A serine in a surface loop anchors this site on the DUF4352 domain-containing protein of Blastococcus mobilis. Acidic residues lie close by, and our starting nanobody reaches it with both its CDR loops and its framework.

Target: MRRQALVTAVAALLLAGCGNDDGDAGTSPGAAASASDECVGYGCSDEQDADLLKREAEAYTASVTEPEGNFVEFPDGLKVTIVSLAVPDPEVFRQQADGEQPLVLTTRWENTSAEPIEFADYDTTNARLLSGPNGFQADHYAVGGPDTELPARLVPGTTFDYKIYYSVPDPSELELVFNPNPEVYLDFTFTDVETLL

Starting binder: QVQLQESGGGLVQPGGSLRLSCAASGSISSLNTVGWYRQPPGKQREWVATITRKGTPLYADSVKGRFAISRDNAKNTVYLQMNDLKPEDTAVYYCNARLGKVRSWGQGTQVTVSS

Predicted complex (target, then binder):
């Protein structure tokens, strides 16, 4: 499940676990209610709890090695696909920190909704590439060139590519925490990103 | 979990060459990465080179152009060819393999570059 926030509709189902009466011994409504109906939240069996946790995890993270693991679709219909990760052309990217590897991430942004998406408050520096076993964040670099600026908006049914340049201290393990607008979205984490190289 | 064994370390003069090997107990073709780290005397371990599942070699800037990582999937072995060695390359070199959330480390092999 790569659609963010549709799993929070599952979280609303957690509240639905309140569907039973209290009763006497029912001082804890969750204990009795959850046994008979769609079970979300407290009072669920271990199997039902594990299933809920799996659905929530799938809403916020995916491995790029799995089918459909290379994109996220946000609730407003913004779909962002990880197209590639590559070593950039030296003529485009000449700076790097000592002991680090320059990488370029290409993303494809698509509006699957019926309404325009305005990018005035979007910040692509919130695409945080975590590197190595401890997940140290790679530095961003501003690079002039194609696909390095967000448009003002994305109209329905259209796409554009956006490139993000990083200086990576340890590319042996890469996770991308992606959230271009934290006031609107929750973080989505792509794992195993180094396998795209 | 894969077991790793490094070999090929030793004493070499500046400007010399060494080839390190990392033999794995199982298939390396499905691993996320296999690579080399080193720990210089009195310093923290640092990343040196990685080869990805697709076979892309990646290098720390300090070794780029002097070191070459490669692999032989049939022998389940990763190599680090080290050329034009310098005293600052003196370190214990560790092989590391990653599959998903699991990392495996070798025991390390000493490389000493001195006249």
């Amino acid at each position: 499940m790569r659609r963010q926030a549709l799993v929070t509709a599952v979280a609303a189902l957690l509240l639905a676990g309140c569907g039973n009466d209290d009763g006497d011994a029912g001082t804890s409504p969750g204990a009795a209610a959850s046994a008979s109906d769609e079970c979300v939240g407290y009072g669920c069996s271990d199997e039902q709890d594990a299933d809920l946790l799996k659905r929530e995890a799938e809403a916020y993270t995916a491995s790029v090695t799995e089918p459909e693991g290379n994109f996220v679709e946000f609730p407003d219909g913004l779909k962002v696909t990880i197209v590639s990760l590559a070593v950039p052309d030296p003529e485009v990217f000449r700076q790097q920190a000592d002991g680090e590897q320059p990488l370029v991430l290409t993303t494809r942004w698509e509006n699957t909704s019926a309404e325009p998406i305005e990018f005035a408050d979007y910040d692509t520096t919130n695409a945080r590439l975590l590197s190595g076993p401890n997940g140290f964040q790679a530095d961003h670099y501003a690079v002039g060139g194609p696909d390095t600026e967000l448009p003002a908006r994305l109209v329905p049914g259209t796409t554009f590519d956006y490139k993000i340049y990083y200086s990576v201290p340890d590319p042996s393990e890469l996770e991308l925490v992606f959230n271009p607008n934290p006031e609107v979205y929750l973080d989505f984490t792509f794992t195993d990103v180094e396998t795209l190289l | 979990q894969v077991q790793l064994q490094e070999s090929g370390g030793g004493l070499v003069q500046p400007g010399g060459s060494l080839r390190l090997s990392c033999a794995a107990s199982g298939s390396i073709s499905s691993l996320n990465t296999v690579g080399w780290y080193r720990q210089p005397p009195g310093k923290q371990r640092e990343w040196v080179a990685t080869i990805t599942r697709k076979g892309t070699p990646l290098y720390a800037d300090s070794v780029k152009g002097r070191f070459a990582i490669s692999r032989d999937n049939a022998k389940n072995t990763v190599y680090l060819q080290m050329n034009d060695l310098k005293p600052e390359d003196t370190a214990v070199y560790y092989c590391n393999a990653r599959l998903g959330k699991v990392r495996s480390w070798g025991q390390g092999t000493q490389v000493t570059v001195s006249s």

Every structure and binding outcome here is predicted by computer, not measured. Numbering is sequential along each chain.

We begin in the binder's CDR2 with L to G at position 58, where leucine rests against the target's Q101 and P171. True or false: this candidate and the starting design, our first baseline, bind about equally?

Prediction: False; the candidate binds far worse. It has no reliable pose to inspect, but glycine presumably gives up useful nonpolar packing. Leucine stays.

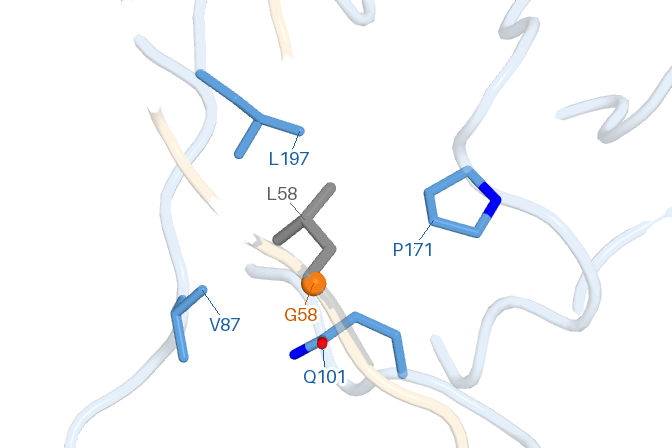
L to G at position 58, overlaid on the earlier pose, with the old side chain gray, the new residue orange and target residues V87, Q101, P171 and L197 blue. Here and below, any dashes link polar atoms that lie close in one sampled model; the description keeps to bonds found in a majority of the models.

Does L to Y at position 58, replacing that same leucine beside target Q101 and P171, weaken the interaction?

Prediction: Yes, greatly, and the baseline holds. No convincing complex emerges. One possibility is that tyrosine's hydroxyl fits poorly in these largely nonpolar surroundings.

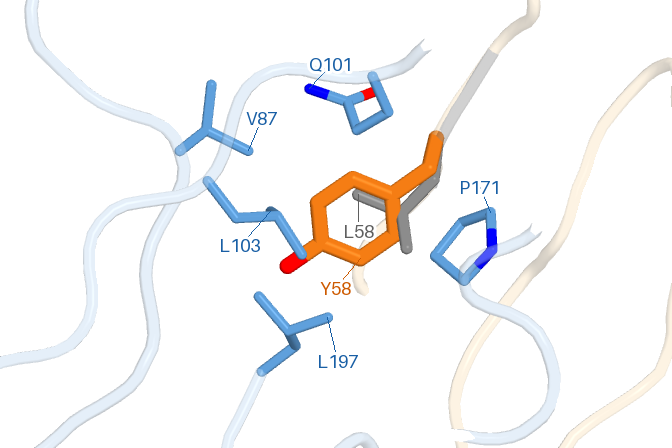
L to Y at position 58, overlaid on the earlier pose near target V87, Q101, L103, P171 and L197.

Next door, the binder's Y59 only grazes target E100 and Q101. What verdict would you give Y to H at position 59?

Prediction: Favourable; binding goes up, and H59 joins the baseline. Histidine merely brushes target Q101, so the contacts don't explain the gain.

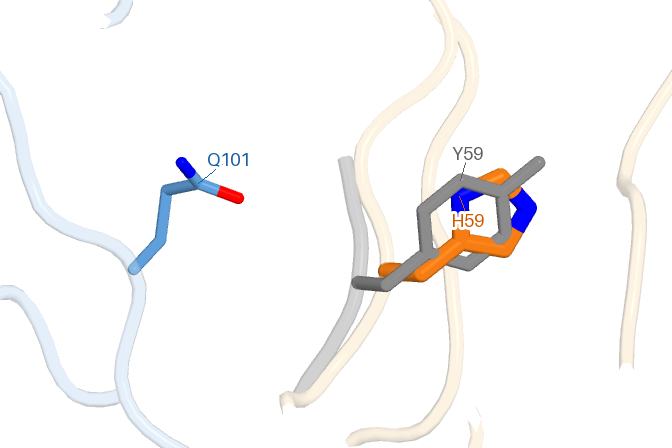
Y to H at position 59, beside target Q101.

In CDR3, R103 lies against target P133, hydrogen-bonds to S172 and forms a salt bridge with E173. Does R to N at position 103 hurt or help?

Prediction: It hurts, so arginine stays. Asparagine hardly reaches target E173, and some framework contacts rearrange. The likely cost is the salt bridge, which a short, neutral side chain cannot supply.

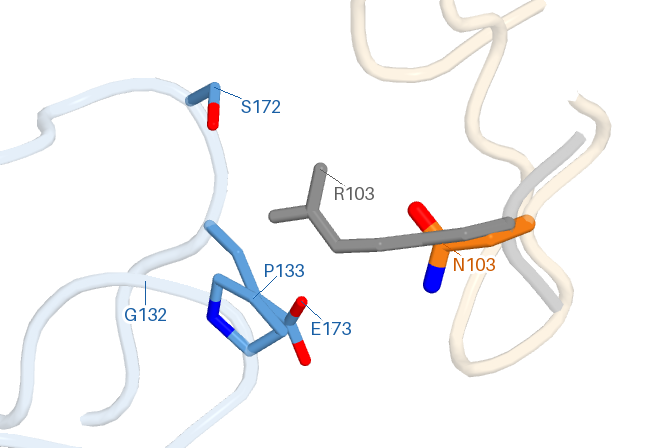
R to N at position 103, with target P133, S172 and E173.

K54 in CDR2 sits against the target's last residues, L196 and L197, and hydrogen-bonds to the L196 backbone. What's the binding outcome of K to W at position 54?

Prediction: A large reduction, and lysine is kept. The binder finds no dependable placement, perhaps because a rigid indole cannot follow the target's tail as a flexible lysine does.

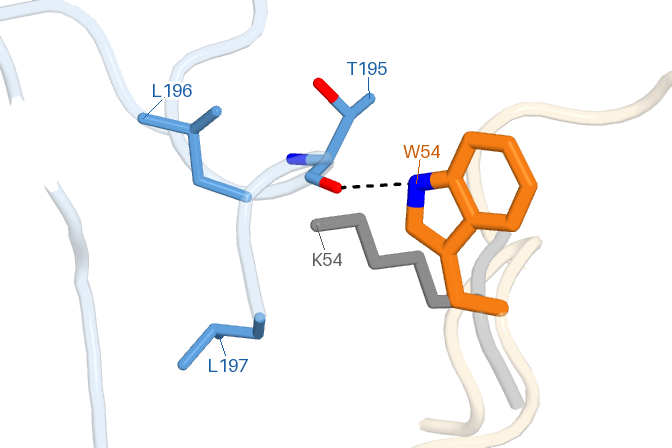
K to W at position 54, with target T195, L196 and L197.

R98 in CDR3 hydrogen-bonds to the target's S172 backbone, leans on E173 and forms salt bridges with D192 and E194. How does R to K at position 98 affect complex formation?

Prediction: Complex formation is favoured, and K98 is carried forward. Lysine drops the backbone bond but keeps the salt bridges and nestles against target E173 and E194. The binder's N32 and T33 also close in on E194, suggesting that a slimmer cation allows a snugger fit.

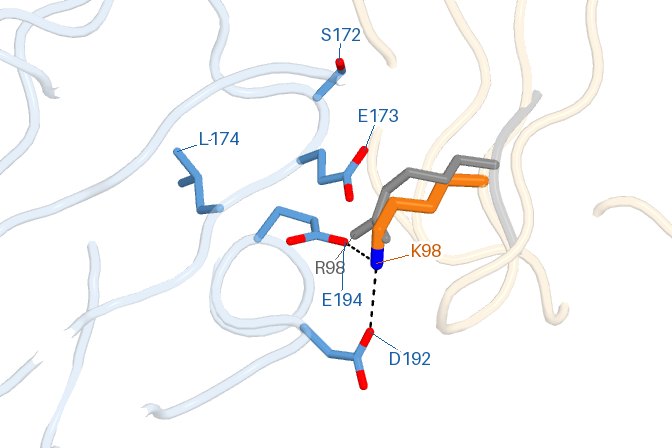
R to K at position 98, with target S172, E173, D192 and E194.

K to H at position 98 replaces the lysine now paired with target D192 and E194. True or false: candidate and baseline bind about equally?

Prediction: False; binding is much weaker, and lysine remains. The pose is uncertain, but histidine is shorter and mostly uncharged at neutral pH, probably a poor match for these carboxylates.

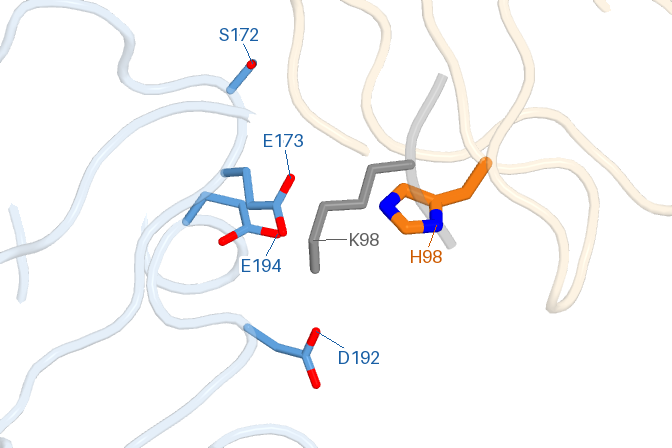
K to H at position 98, overlaid on the earlier pose near target S172, E173, D192 and E194.

In CDR1, T33 touches target S172 and E194 and hydrogen-bonds to the serine's backbone. Does T to R at position 33 weaken the interaction?

Prediction: Yes, sharply, so threonine stays. No trustworthy pose results. Although the neighbourhood is acidic, there may be too little room for arginine.

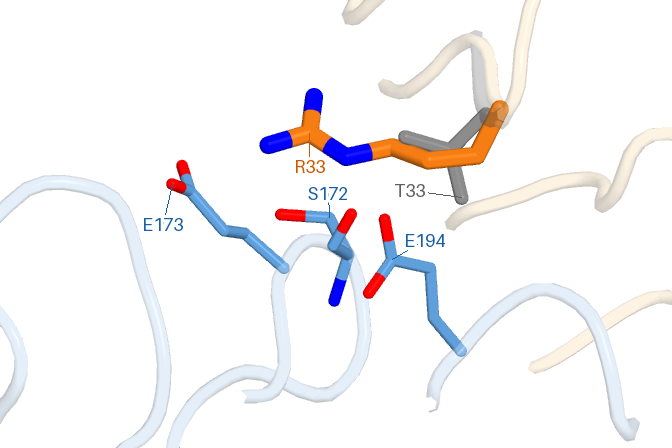
T to R at position 33, overlaid on the earlier pose near target S172, E173 and E194.

R53 in CDR2 makes only glancing contact with target T65 and T195. What's your verdict on R to Y at position 53?

Prediction: Strongly unfavourable; binding falls, and the substitution is dropped. Tyrosine makes no lasting contact with the target. Such faint contacts don't account for the loss, though arginine may add longer-range attraction to an acidic protein.

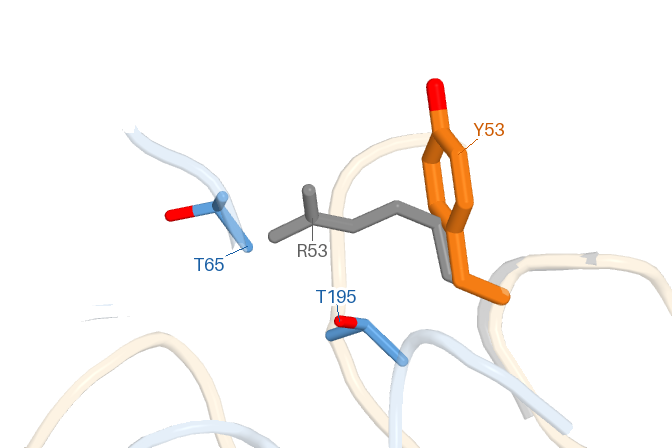
R to Y at position 53, with target T65 and T195.

N32 in CDR1 hydrogen-bonds to target D192 and E194 while resting against E194 and T195. Does N to V at position 32 help or hurt?

Prediction: It hurts badly, and asparagine is retained. The complex has no well-defined arrangement, plausibly because valine's side chain offers the carboxylates no hydrogen bond donor.

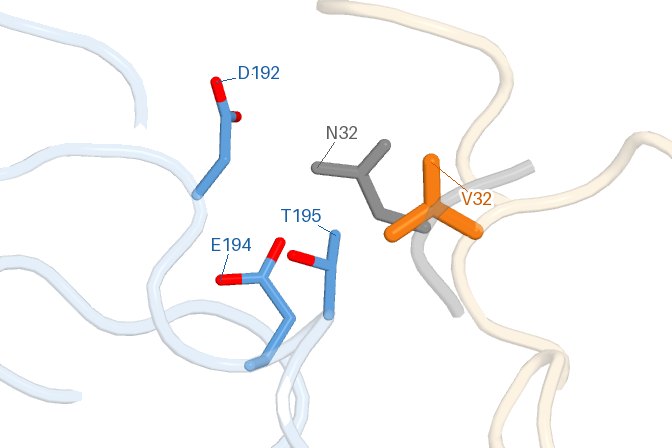
N to V at position 32, with target D192, E194 and T195.

Back to the binder threonine that meets target S172 and E194: what's the outcome of T to L at position 33?

Prediction: A steep reduction in binding, leaving the baseline unchanged. The pose is unresolved. With both arginine and leucine faring poorly, this position seems to need threonine's small size, its hydroxyl, or both.

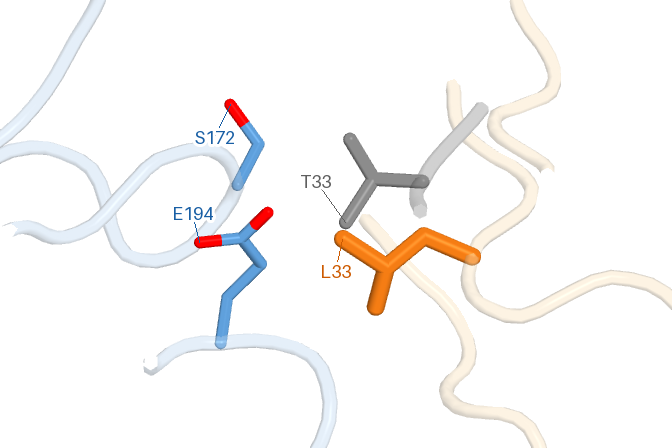
T to L at position 33, with target S172 and E194.

The binder's K98 still forms salt bridges with target D192 and E194. What does K to N at position 98 do to complex formation?

Prediction: Complex formation is strongly disfavoured, so lysine stays. Asparagine hydrogen-bonds to those same acids, but the salt bridges vanish and the binder's N32 loses its own bonds to them. Read alongside histidine, this suggests that polarity cannot stand in for a long, positively charged side chain.

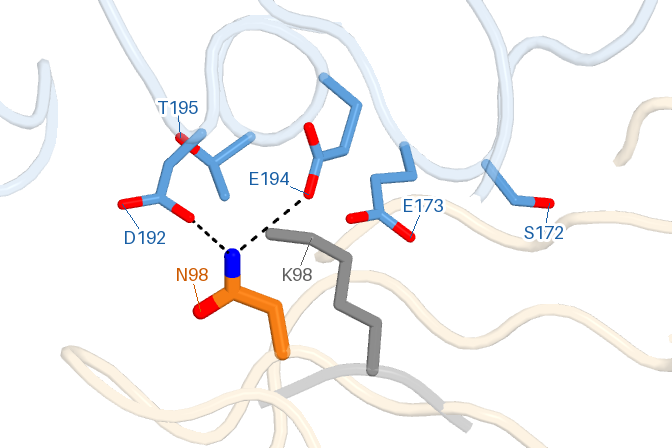
K to N at position 98, with target S172, E173, D192, E194 and T195.

In the current baseline, the binder's L58 rests on target P171. True or false: L to F at position 58 leaves binding about the same?

Prediction: False; the candidate binds better and becomes the baseline. The ring spreads across target V87, Q101, L103, P171 and L197, and the binder's Y37 gains contact with target P133. Phenylalanine appears to fill a mostly hydrophobic patch that leucine only partly covers.

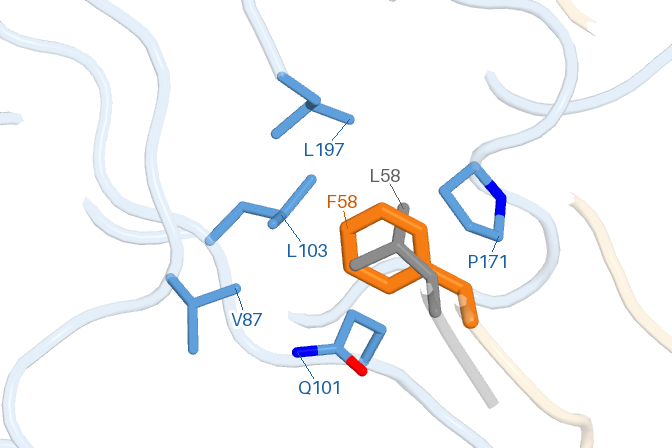
L to F at position 58, with target V87, Q101, L103, P171 and L197.

With F58 in place, the binder's R53 lies against target T195. Does R to Y at position 53 weaken the interaction in this setting?

Prediction: Yes, severely, and arginine is kept. Tyrosine again finds no stable partner, the binder shifts, and its N32 loses the hydrogen bonds to target D192 and E194. Arginine may help hold the orientation that CDR1 needs.

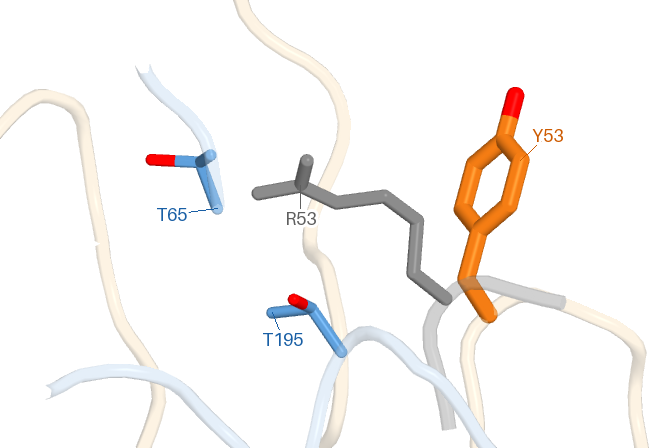
R to Y at position 53, beside target T65 and T195.

F to Y at position 58 adds a hydroxyl to the binder ring covering target V87, Q101, L103, P171 and L197. What verdict would you give it?

Prediction: Very unfavourable; binding drops steeply, and phenylalanine stays. No credible pose remains. Since only the hydroxyl differs, the likely trouble is crowding or burial of an unpaired polar group, which also fits the earlier tyrosine candidate here.

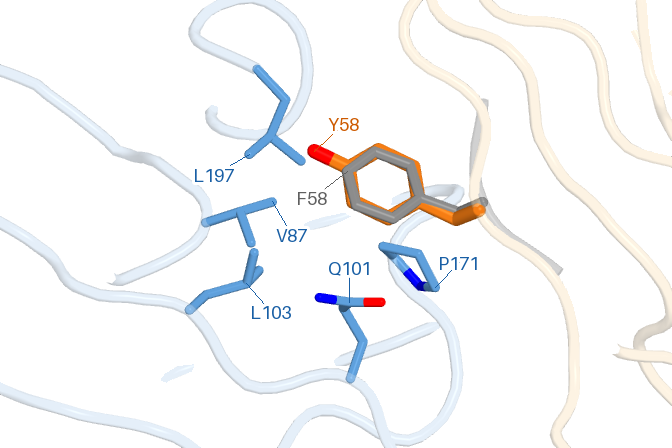
F to Y at position 58, overlaid on the earlier pose near target V87, Q101, L103, P171 and L197.

The best design combines Y to H at position 59, R to K at position 98 and L to F at position 58. Its interface is modelled with confidence, and it is predicted to bind far better than the start.

Final binder: QVQLQESGGGLVQPGGSLRLSCAASGSISSLNTVGWYRQPPGKQREWVATITRKGTPFHADSVKGRFAISRDNAKNTVYLQMNDLKPEDTAVYYCNAKLGKVRSWGQGTQVTVSS

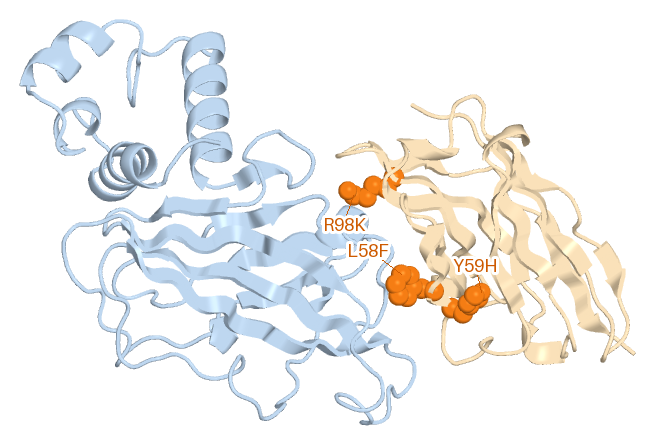
The final complex, with the target pale blue, the binder pale orange and the substituted side chains as orange spheres.

So what does this target want? The predictions favour long, positive side chains facing its acids: lysine ahead of arginine at binder position 98 for target D192 and E194, and arginine at 103 for E173. They favour compact hydrogen bonders in CDR1, with N32 meeting target D192 and E194, and T33 meeting the S172 backbone. In CDR2, they prefer phenylalanine at 58 on the hydrophobic patch, R53 and K54 along the target's tail and, for unclear reasons, histidine at 59. The binder's Y37, W47, T50 and T52 also line the interface, though no candidate tests them.

The predictions disfavour removing the positive charge at binder positions 98 or 103, enlarging 33, putting valine at 32, trading 53 or 54 for aromatics, and either stripping the side chain from 58 or adding a hydroxyl to its ring.